The starting design was a 90-residue helical minibinder that sat with its first and third helices against the strands and loops of a DUF4911 domain-containing protein.

Target sequence: MAGVERVSVHVSRLAHCPDVFFVEFSRAGSVGNLVVPLDRSEAEALRDELGEALSGRITEAPDVS

Starting binder: SLRARARALLRELQDLNKDWLVATAEAKNAKKEDREDYVEEAEDYKEQAEDVMEQLDEIVDGQSEEIKADYAILKIHFAIAEAYFERVTA

Modelled complex:
């Protein structure tokens, strides 16, 4: 099935850096991966935002402008 | 082939950007006396990534849209690594 390219998301961290989380976005067969470093509070915020979106309770962005 | 070289450079750039991020995270978590060593390591990865991008800039115009798109993503990755490094070392 030729189709829409899927994005895989993987999260990792170094044993010695417990408060830095690397979020990697990749596509099968592609070399161009994107890695974003998050601190613990940013990772927790991402978790909460995803939880809201998955529940259908998406808060309107106050900075829509 | 030029295509094979472009793909090898893209893979190298991906690895260097990630190594830069890792070295920066290690610098952030290091003891004061070890911090400068990790900062130097991070700077070395940055310089190597810049060299790879110079080489890619010479050949990417002749490559497929897939290769061009991969390079564009890796340049964004480089910018993210740079912003993180500046935040950590400010």
């Amino acid at each position: 099935m030729a189709g829409v390219e899927r994005v895989s998301v993987h999260v990792s961290r170094l044993a010695h850096c417990p408060d830095v989380f690397f979020v990697e976005f990749s596509r099968a067969g592609s070399v161009g991966n994107l890695v974003v470093p998050l601190d613990r509070s940013e990772a927790e915020a991402l978790r909460d935002e995803l939880g809201e979106a998955l529940s259908g309770r998406i808060t309107e962005a106050p900075d829509v402008s | 082939s030029l295509r094979a070289r472009a793909r090898a450079l893209l893979r190298e750039l991906q690895d260097l950007n990630k190594d830069w991020l890792v070295a920066t995270a290690e610098a952030k978590n290091a003891k004061k006396e070890d911090r400068e060593d990790y900062v130097e390591e991070a700077e070395d990865y940055k310089e190597q990534a810049e060299d790879v991008m110079e080489q890619l800039d010479e050949i990417v115009d002749g490559q497929s849209e897939e290769i061009k798109a991969d390079y564009a993503i890796l340049k964004i990755h480089f910018a993210i690594a740079e912003a993180y490094f500046e935040r950590v070392t400010a």

Helix 1 ran from target Val31, met by binder Leu10 and Gln14, to target Cys17, met by binder Asn29. Helix 3 followed the target's Gly32 loop into the strand from Leu34 to Pro37. All structures and binding outcomes here were computed, with nothing measured. Each trial mutated the working design, meaning the best binder so far.

Trial 1 changed Leu74 to Lys, and this form was predicted to grip the target less tightly. Leucine had rested against target Gly32, whereas the lysine variant could not be placed reliably. Packing against glycine means lying close to backbone, probably a poor place for a long, charged side chain. Leu74 stayed.

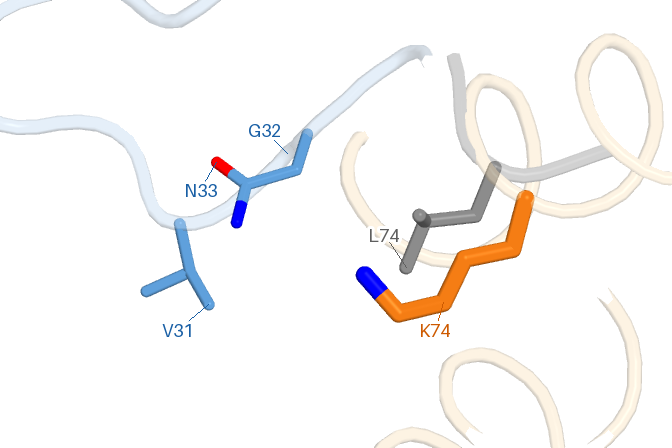
Leu74 to Lys near target Val31, Gly32 and Asn33, with the old side chain gray, the new one orange and target residues blue. In every panel, a dashed line is a polar contact in that particular model; the text goes by what most predictions agree on, which may be fewer bonds.

With Asn29 to His in place in trial 2, predicted binding was stronger than for the working design. Asparagine had touched only target Cys17. Histidine reached target Cys17, Pro18, Asp19 and Val20 and hydrogen bonded to the Asp19 backbone, while binder Tyr84 also gained contact with Val20. The ring seemed to cover more of this loop while still offering a polar partner. His29 was carried forward.

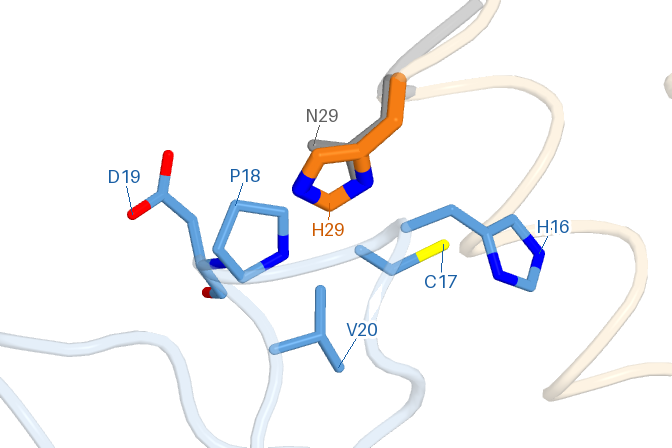
Asn29 to His beside target residues His16 through Val20.

In trial 3, Glu66 to Leu made the modelled interaction neither stronger nor weaker. Glutamate had only grazed target Gly29, and leucine found no lasting contact, so the added hydrophobic surface apparently had nothing to cover. Glu66 was retained.

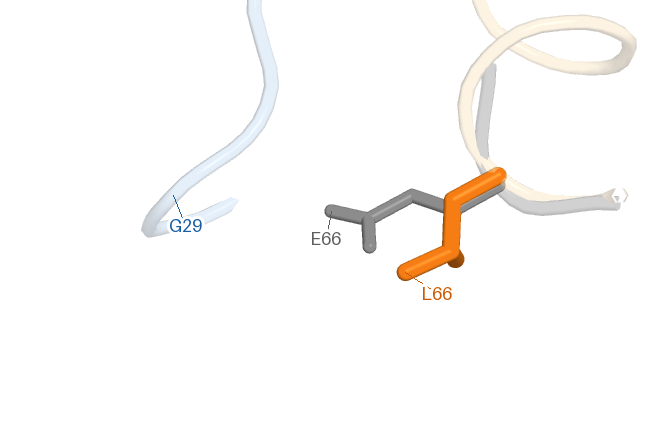
Glu66 to Leu near target Gly29.

The Ala69 to Leu variant of trial 4 was predicted to engage the target about as strongly as the working design did. Alanine had made no steady contact, while leucine reached target Arg27. Leaning on a flexible, charged side chain may bury too little to matter, and the mutation was dropped.

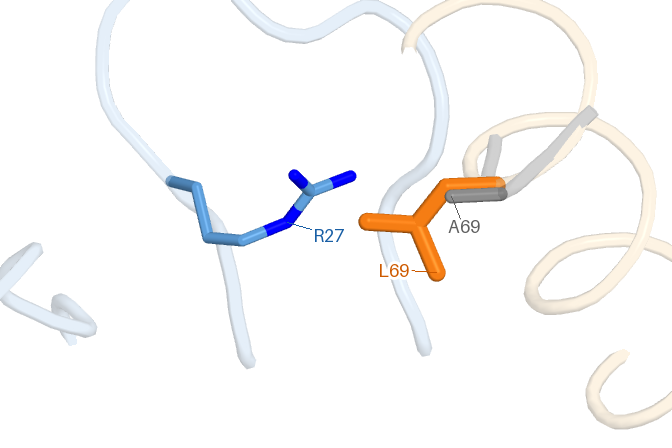
Ala69 to Leu near target Arg27.

As for Lys18 to His in trial 5, computed binding stayed put. A salt bridge to target Glu24 gave way to packing against target Val35, and binder Ile73 picked up target Leu34. Either these changes offset each other or the salt bridge had been worth little. Lys18 stayed.

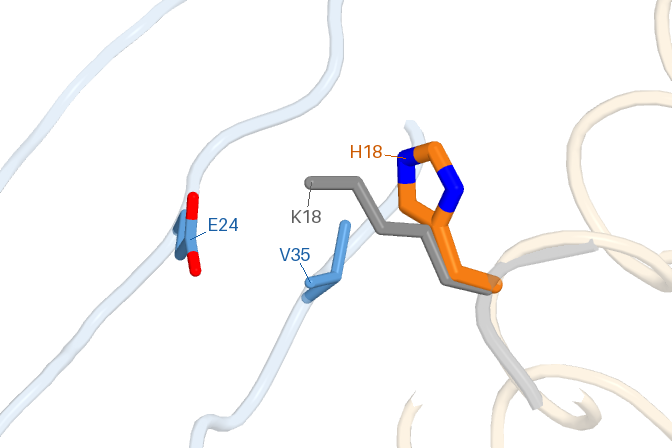
Lys18 to His with target Glu24 and Val35.

Trial 6 made the Asp70 to Ser form, which was expected to grip just as tightly. Aspartate had formed a salt bridge with target Arg27 and hydrogen bonds to target Ser30 and the Gly32 backbone. Serine instead hydrogen bonded to Arg27 and the target's Val31 backbone, and binder Gln14 gained a bond to the Gly32 backbone. A small polar group thus seemed sufficient without the charge, though Asp70 was kept.

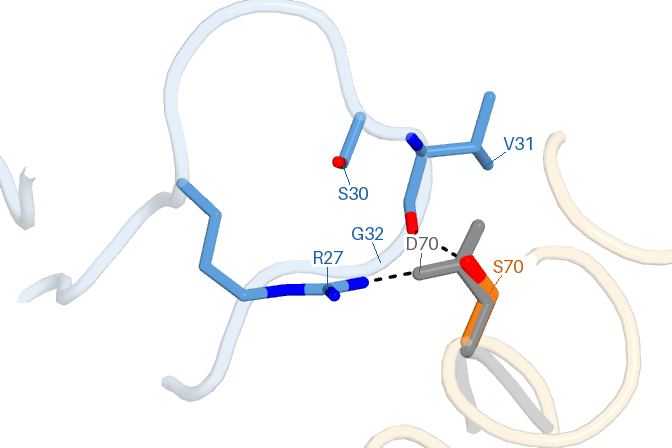
Asp70 to Ser among target Arg27, Ser30, Val31 and Gly32.

With Leu21 to Arg in trial 7, predicted binding was far weaker. Leucine had lain against target Val35 and Pro37, and with arginine no dependable arrangement of the complex emerged. That nonpolar patch offers nothing to compensate a buried charge, which likely explains the loss. Leu21 remained.

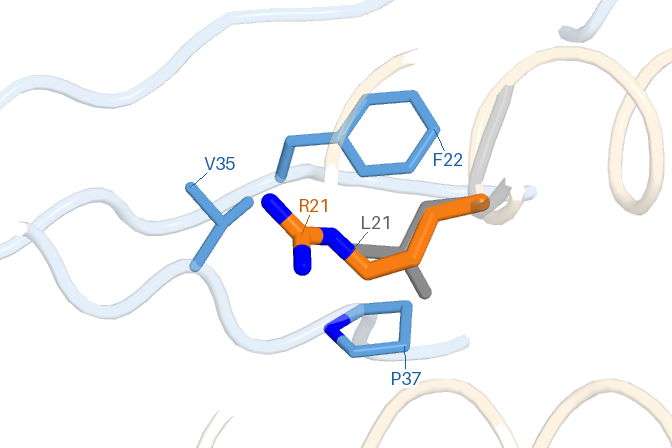
Leu21 to Arg, laid onto the earlier design's pose, with target Phe22, Val35 and Pro37.

Trial 8 combined Leu10 to Trp with His29 to Asn, making the modelled interaction much weaker relative to the working design. Tryptophan touched target Val31 as leucine had, gaining no partner for its bulk. Asparagine retreated to target Cys17 alone, and binder Asp70 and Tyr84 lost target Gly32 and Val20, respectively. Undoing the earlier gain plausibly cost something, and tryptophan may have disturbed the other end, but it was never tested alone. Both mutations were discarded.

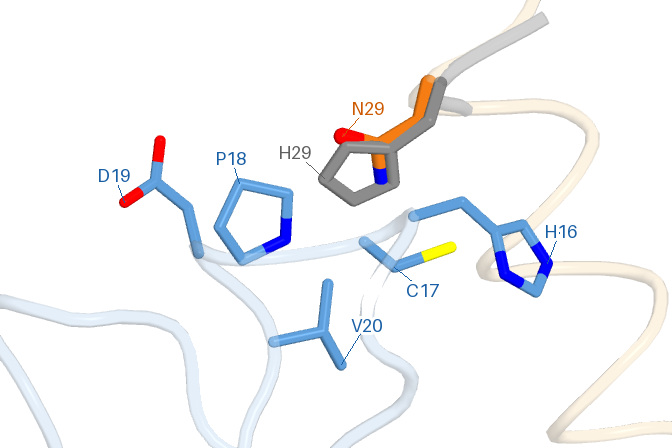
His29 to Asn beside target residues His16 through Val20.

Trial 9's variant, carrying Asp70 to Glu and Tyr84 to Lys, was predicted to engage the target far less strongly. Aspartate had fitted against the target's Gly32 loop, and tyrosine had covered target Val20 and Pro37. The variant gave no trustworthy pose to inspect. The longer acid, the replacement of an aromatic ring by a charge, or both could have been responsible, and neither was kept.

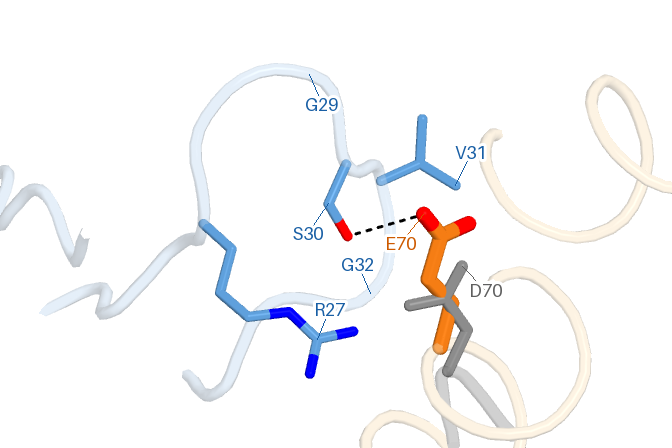
Asp70 to Glu near target Arg27 and Gly29 through Gly32.

On Ile73 to Arg, in trial 10, computed binding went down. Arginine preserved isoleucine's packing against target Gly32 and added a hydrogen bond to its backbone, but brought a positive charge close to target Arg27. Binder Asp70 lost both its Arg27 salt bridge and its Gly32 hydrogen bond. A charged group seemed to cost more here than the new bond repaid, and Ile73 stayed.

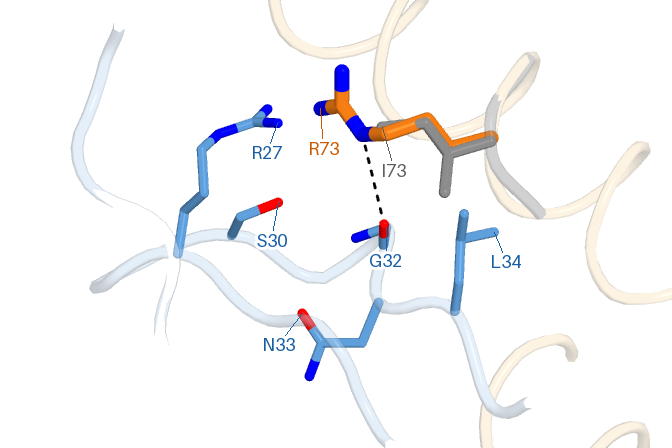
Ile73 to Arg with target Arg27, Gly32 and their neighbours.

Trial 11 produced the Ala25 to Ser form, predicted to hold the target less tightly. Alanine had touched target Cys17 and Val20, while serine kept only Val20, although binder Leu21 gained target Phe22. A hydroxyl in this snug spot probably gave up water without finding a replacement partner. Ala25 was retained.

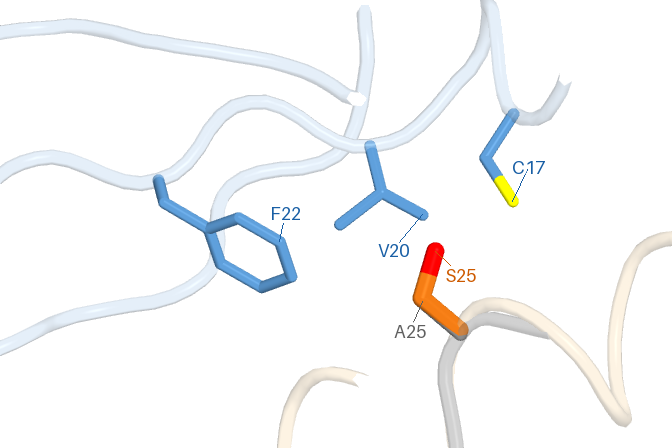
Ala25 to Ser with target Cys17, Val20 and Phe22.

With Ile80 to Gln in place in trial 12, modelled binding was weaker. Isoleucine had nestled against target Leu34, Val36 and Pro37. Glutamine merely brushed the first two, and binder Asp70 lost its bond to target Gly32. The polar amide appeared a poor substitute for branched hydrocarbon on this greasy strand, and Ile80 stayed.

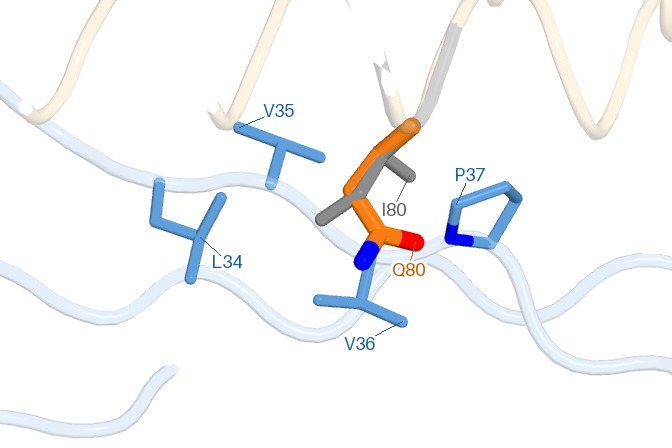
Ile80 to Gln against target Leu34 through Pro37.

In trial 13, Ile73 to Asp made the predicted interaction weaker than the working design's. Aspartate still touched target Gly32 and even formed a salt bridge with target Arg27, while binder Asp70 again lost its Gly32 hydrogen bond. Since both charges had now fared poorly, the cost of burying a charge seemed a better explanation than repulsion from Arg27 alone. The mutation was dropped.

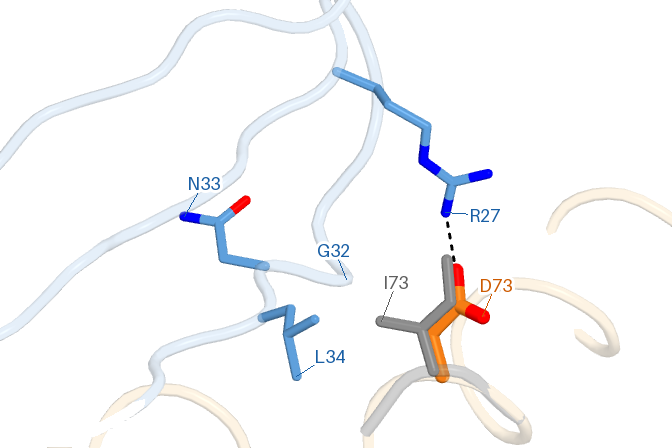
Ile73 to Asp with target Arg27, Gly32, Asn33 and Leu34.

The trial 14 variant, with Glu66 to Asp and Ile73 to Leu, was computed to engage the target about as strongly as the working design did. Position 66 lost its faint touch on target Gly29, and leucine took over isoleucine's contact with target Gly32. Binder Asp70 lost its Gly32 hydrogen bond here too, so that loss alone was unlikely to explain the earlier results at 73. Staying nonpolar seemed more important. Neither mutation was adopted.

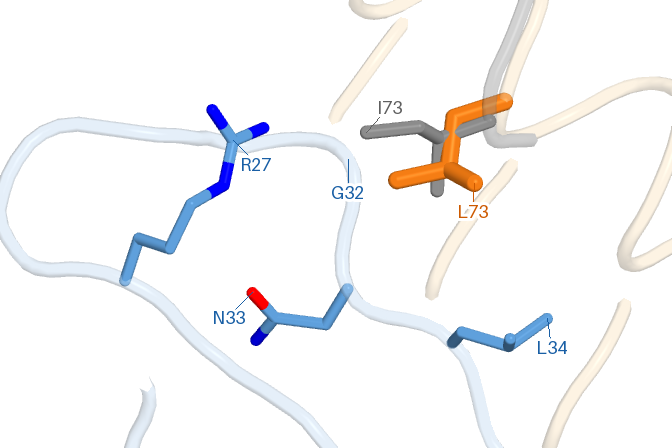
Ile73 to Leu with target Arg27, Gly32, Asn33 and Leu34.

For Glu26 to Arg plus Asp70 to Tyr, in trial 15, predicted binding fell. Glutamate had packed against and hydrogen bonded to target His16, whereas arginine only skimmed target Leu14 and Cys17. Tyrosine exchanged aspartate's polar network for packing against target Val31. Binder Ala25 and Tyr84 also lost target Val20, though Leu21 gained target Phe22. With polar contacts removed at two sites, the blame could not be divided, and both mutations were left behind.

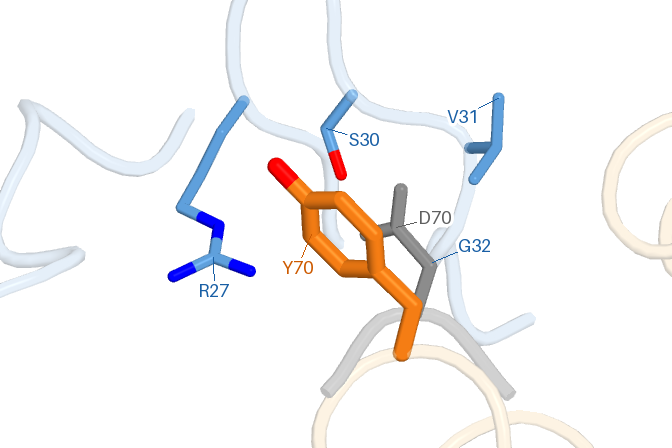
Asp70 to Tyr among target Arg27, Ser30, Val31 and Gly32.

Trial 16 gave the Gln14 to Arg form, which was predicted to grip more tightly. Arginine touched the same target residues, Val31 and Asn33, so its own contacts did not explain the gain. On helix 3, Ile73 gained target Asn33 and Leu34, and Ile76 gained Leu34 as Ile80 lost it. Binder Lys18 lost its salt bridge to target Glu24, and binder Asp70 its bond to target Ser30. The helices may have settled into better overall packing. Arg14 joined the working design.

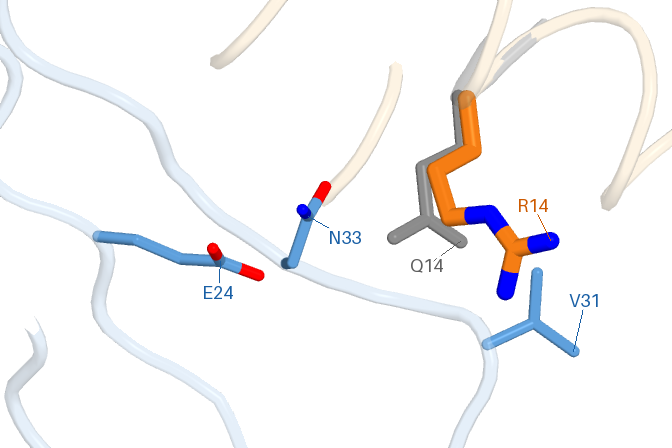
Gln14 to Arg with target Glu24, Val31 and Asn33.

With His29 to Ser and His77 to Thr in place in trial 17, modelled binding was stronger. Serine gave up histidine's broad loop coverage, keeping only target Cys17. His77 had hydrogen bonded to target Asn33 and touched Leu34 and Val35. Threonine bonded to the backbones of both Asn33 and Val35 while still packing against Val35. Binder Lys18 and Leu21 gained target Phe22 and Ile80 regained target Leu34, although Ala25, Ile73 and Tyr84 each lost some packing. A short hydroxyl side chain may have let the helix approach the strand's backbone, but neither mutation was isolated. Both were carried forward.

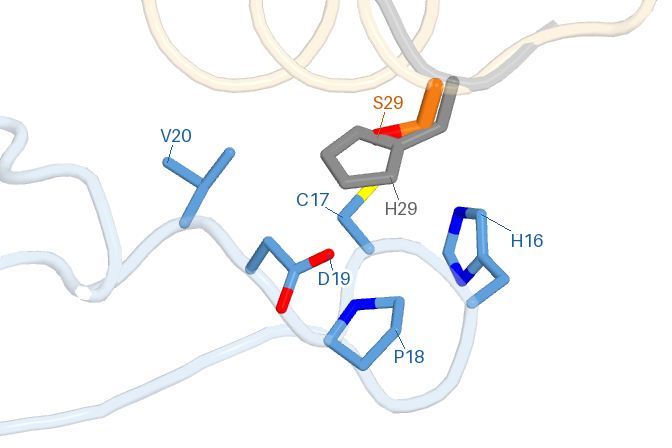
His29 to Ser beside target residues His16 through Val20.

In trial 18, Ser29 to Asn with Tyr84 to Phe left the predicted interaction about level with the working design's. Asparagine kept target Cys17 and added a bond to the target's His16 backbone. Phenylalanine kept target Pro37 and added Val20, and binder Ile80 also reached Pro37. These extra contacts brought no clear benefit, though the result hinted that the tyrosine hydroxyl was dispensable. The pair was not kept.

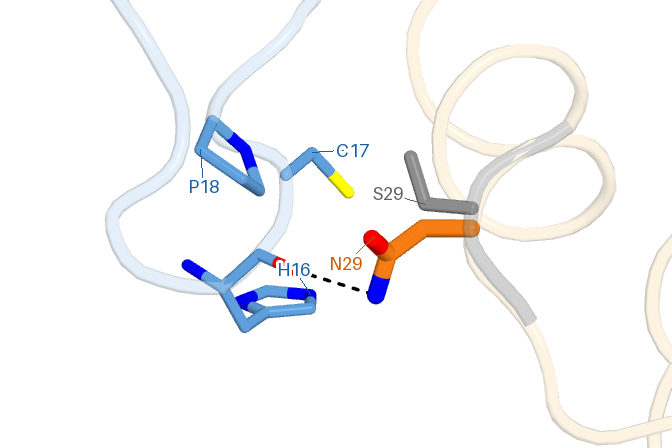
Ser29 to Asn near target His16, Cys17 and Pro18.

The Val22 to Thr variant of trial 19 was expected to engage the target about as strongly as the working design did. Valine had touched target Leu14 and Phe22, and threonine kept only Leu14. Its similar branched shape was apparently enough, and Val22 stayed.

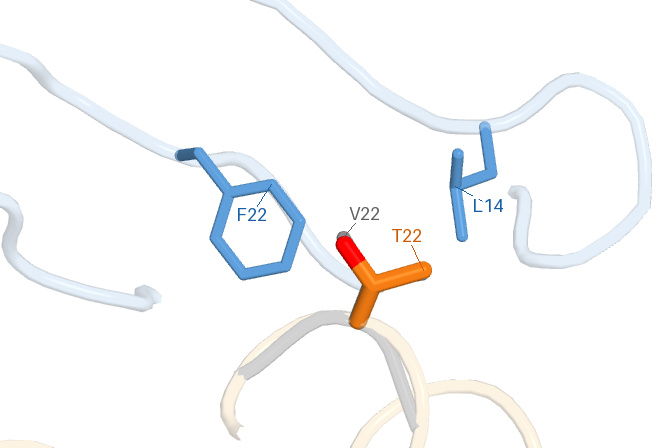
Val22 to Thr with target Leu14 and Phe22.

The best design overall came from trial 17 and differed from the start by Gln14 to Arg, Asn29 to Ser and His77 to Thr. It had a confidently modelled interface and was predicted to bind far better than the starting design.

Final binder: SLRARARALLRELRDLNKDWLVATAEAKSAKKEDREDYVEEAEDYKEQAEDVMEQLDEIVDGQSEEIKADYAILKITFAIAEAYFERVTA

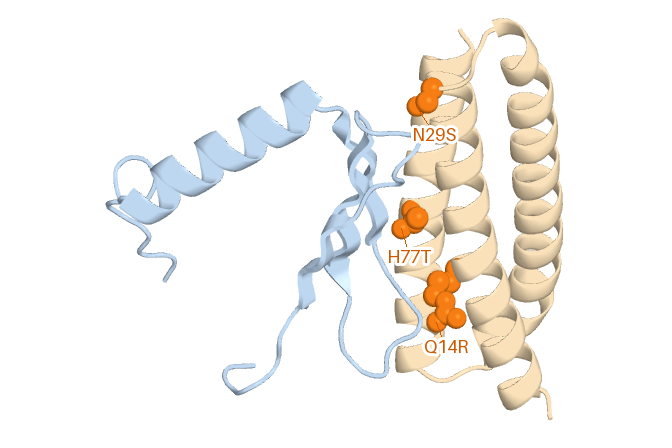
The final complex, with the target pale blue, the binder pale orange and side chains that differ from the start as orange spheres.

Taken together, the predictions favored a nonpolar centre on the binder: Leu21 against target Phe22, Val35 and Pro37, a small Ala25 against target Val20, Ile80 against target Leu34 and Val36, and aliphatic residues at 73 and 74 over target Gly32. Every charged or polar replacement tried at those positions lowered predicted binding, even one that made a salt bridge.

Around that centre, they favored Arg14 over target Val31 and Asn33, and Thr77 bonding to the target backbone in combination with Ser29, although histidine had beaten asparagine at 29 earlier. A small polar residue suited position 70. On the less certain evidence of paired mutations, the predictions also favored avoiding bulk there and at 10, keeping Glu26 by target His16, and keeping an aromatic ring at 84 over target Pro37. The mutations tried at binder positions 18, 22, 66 and 69 made little predicted difference.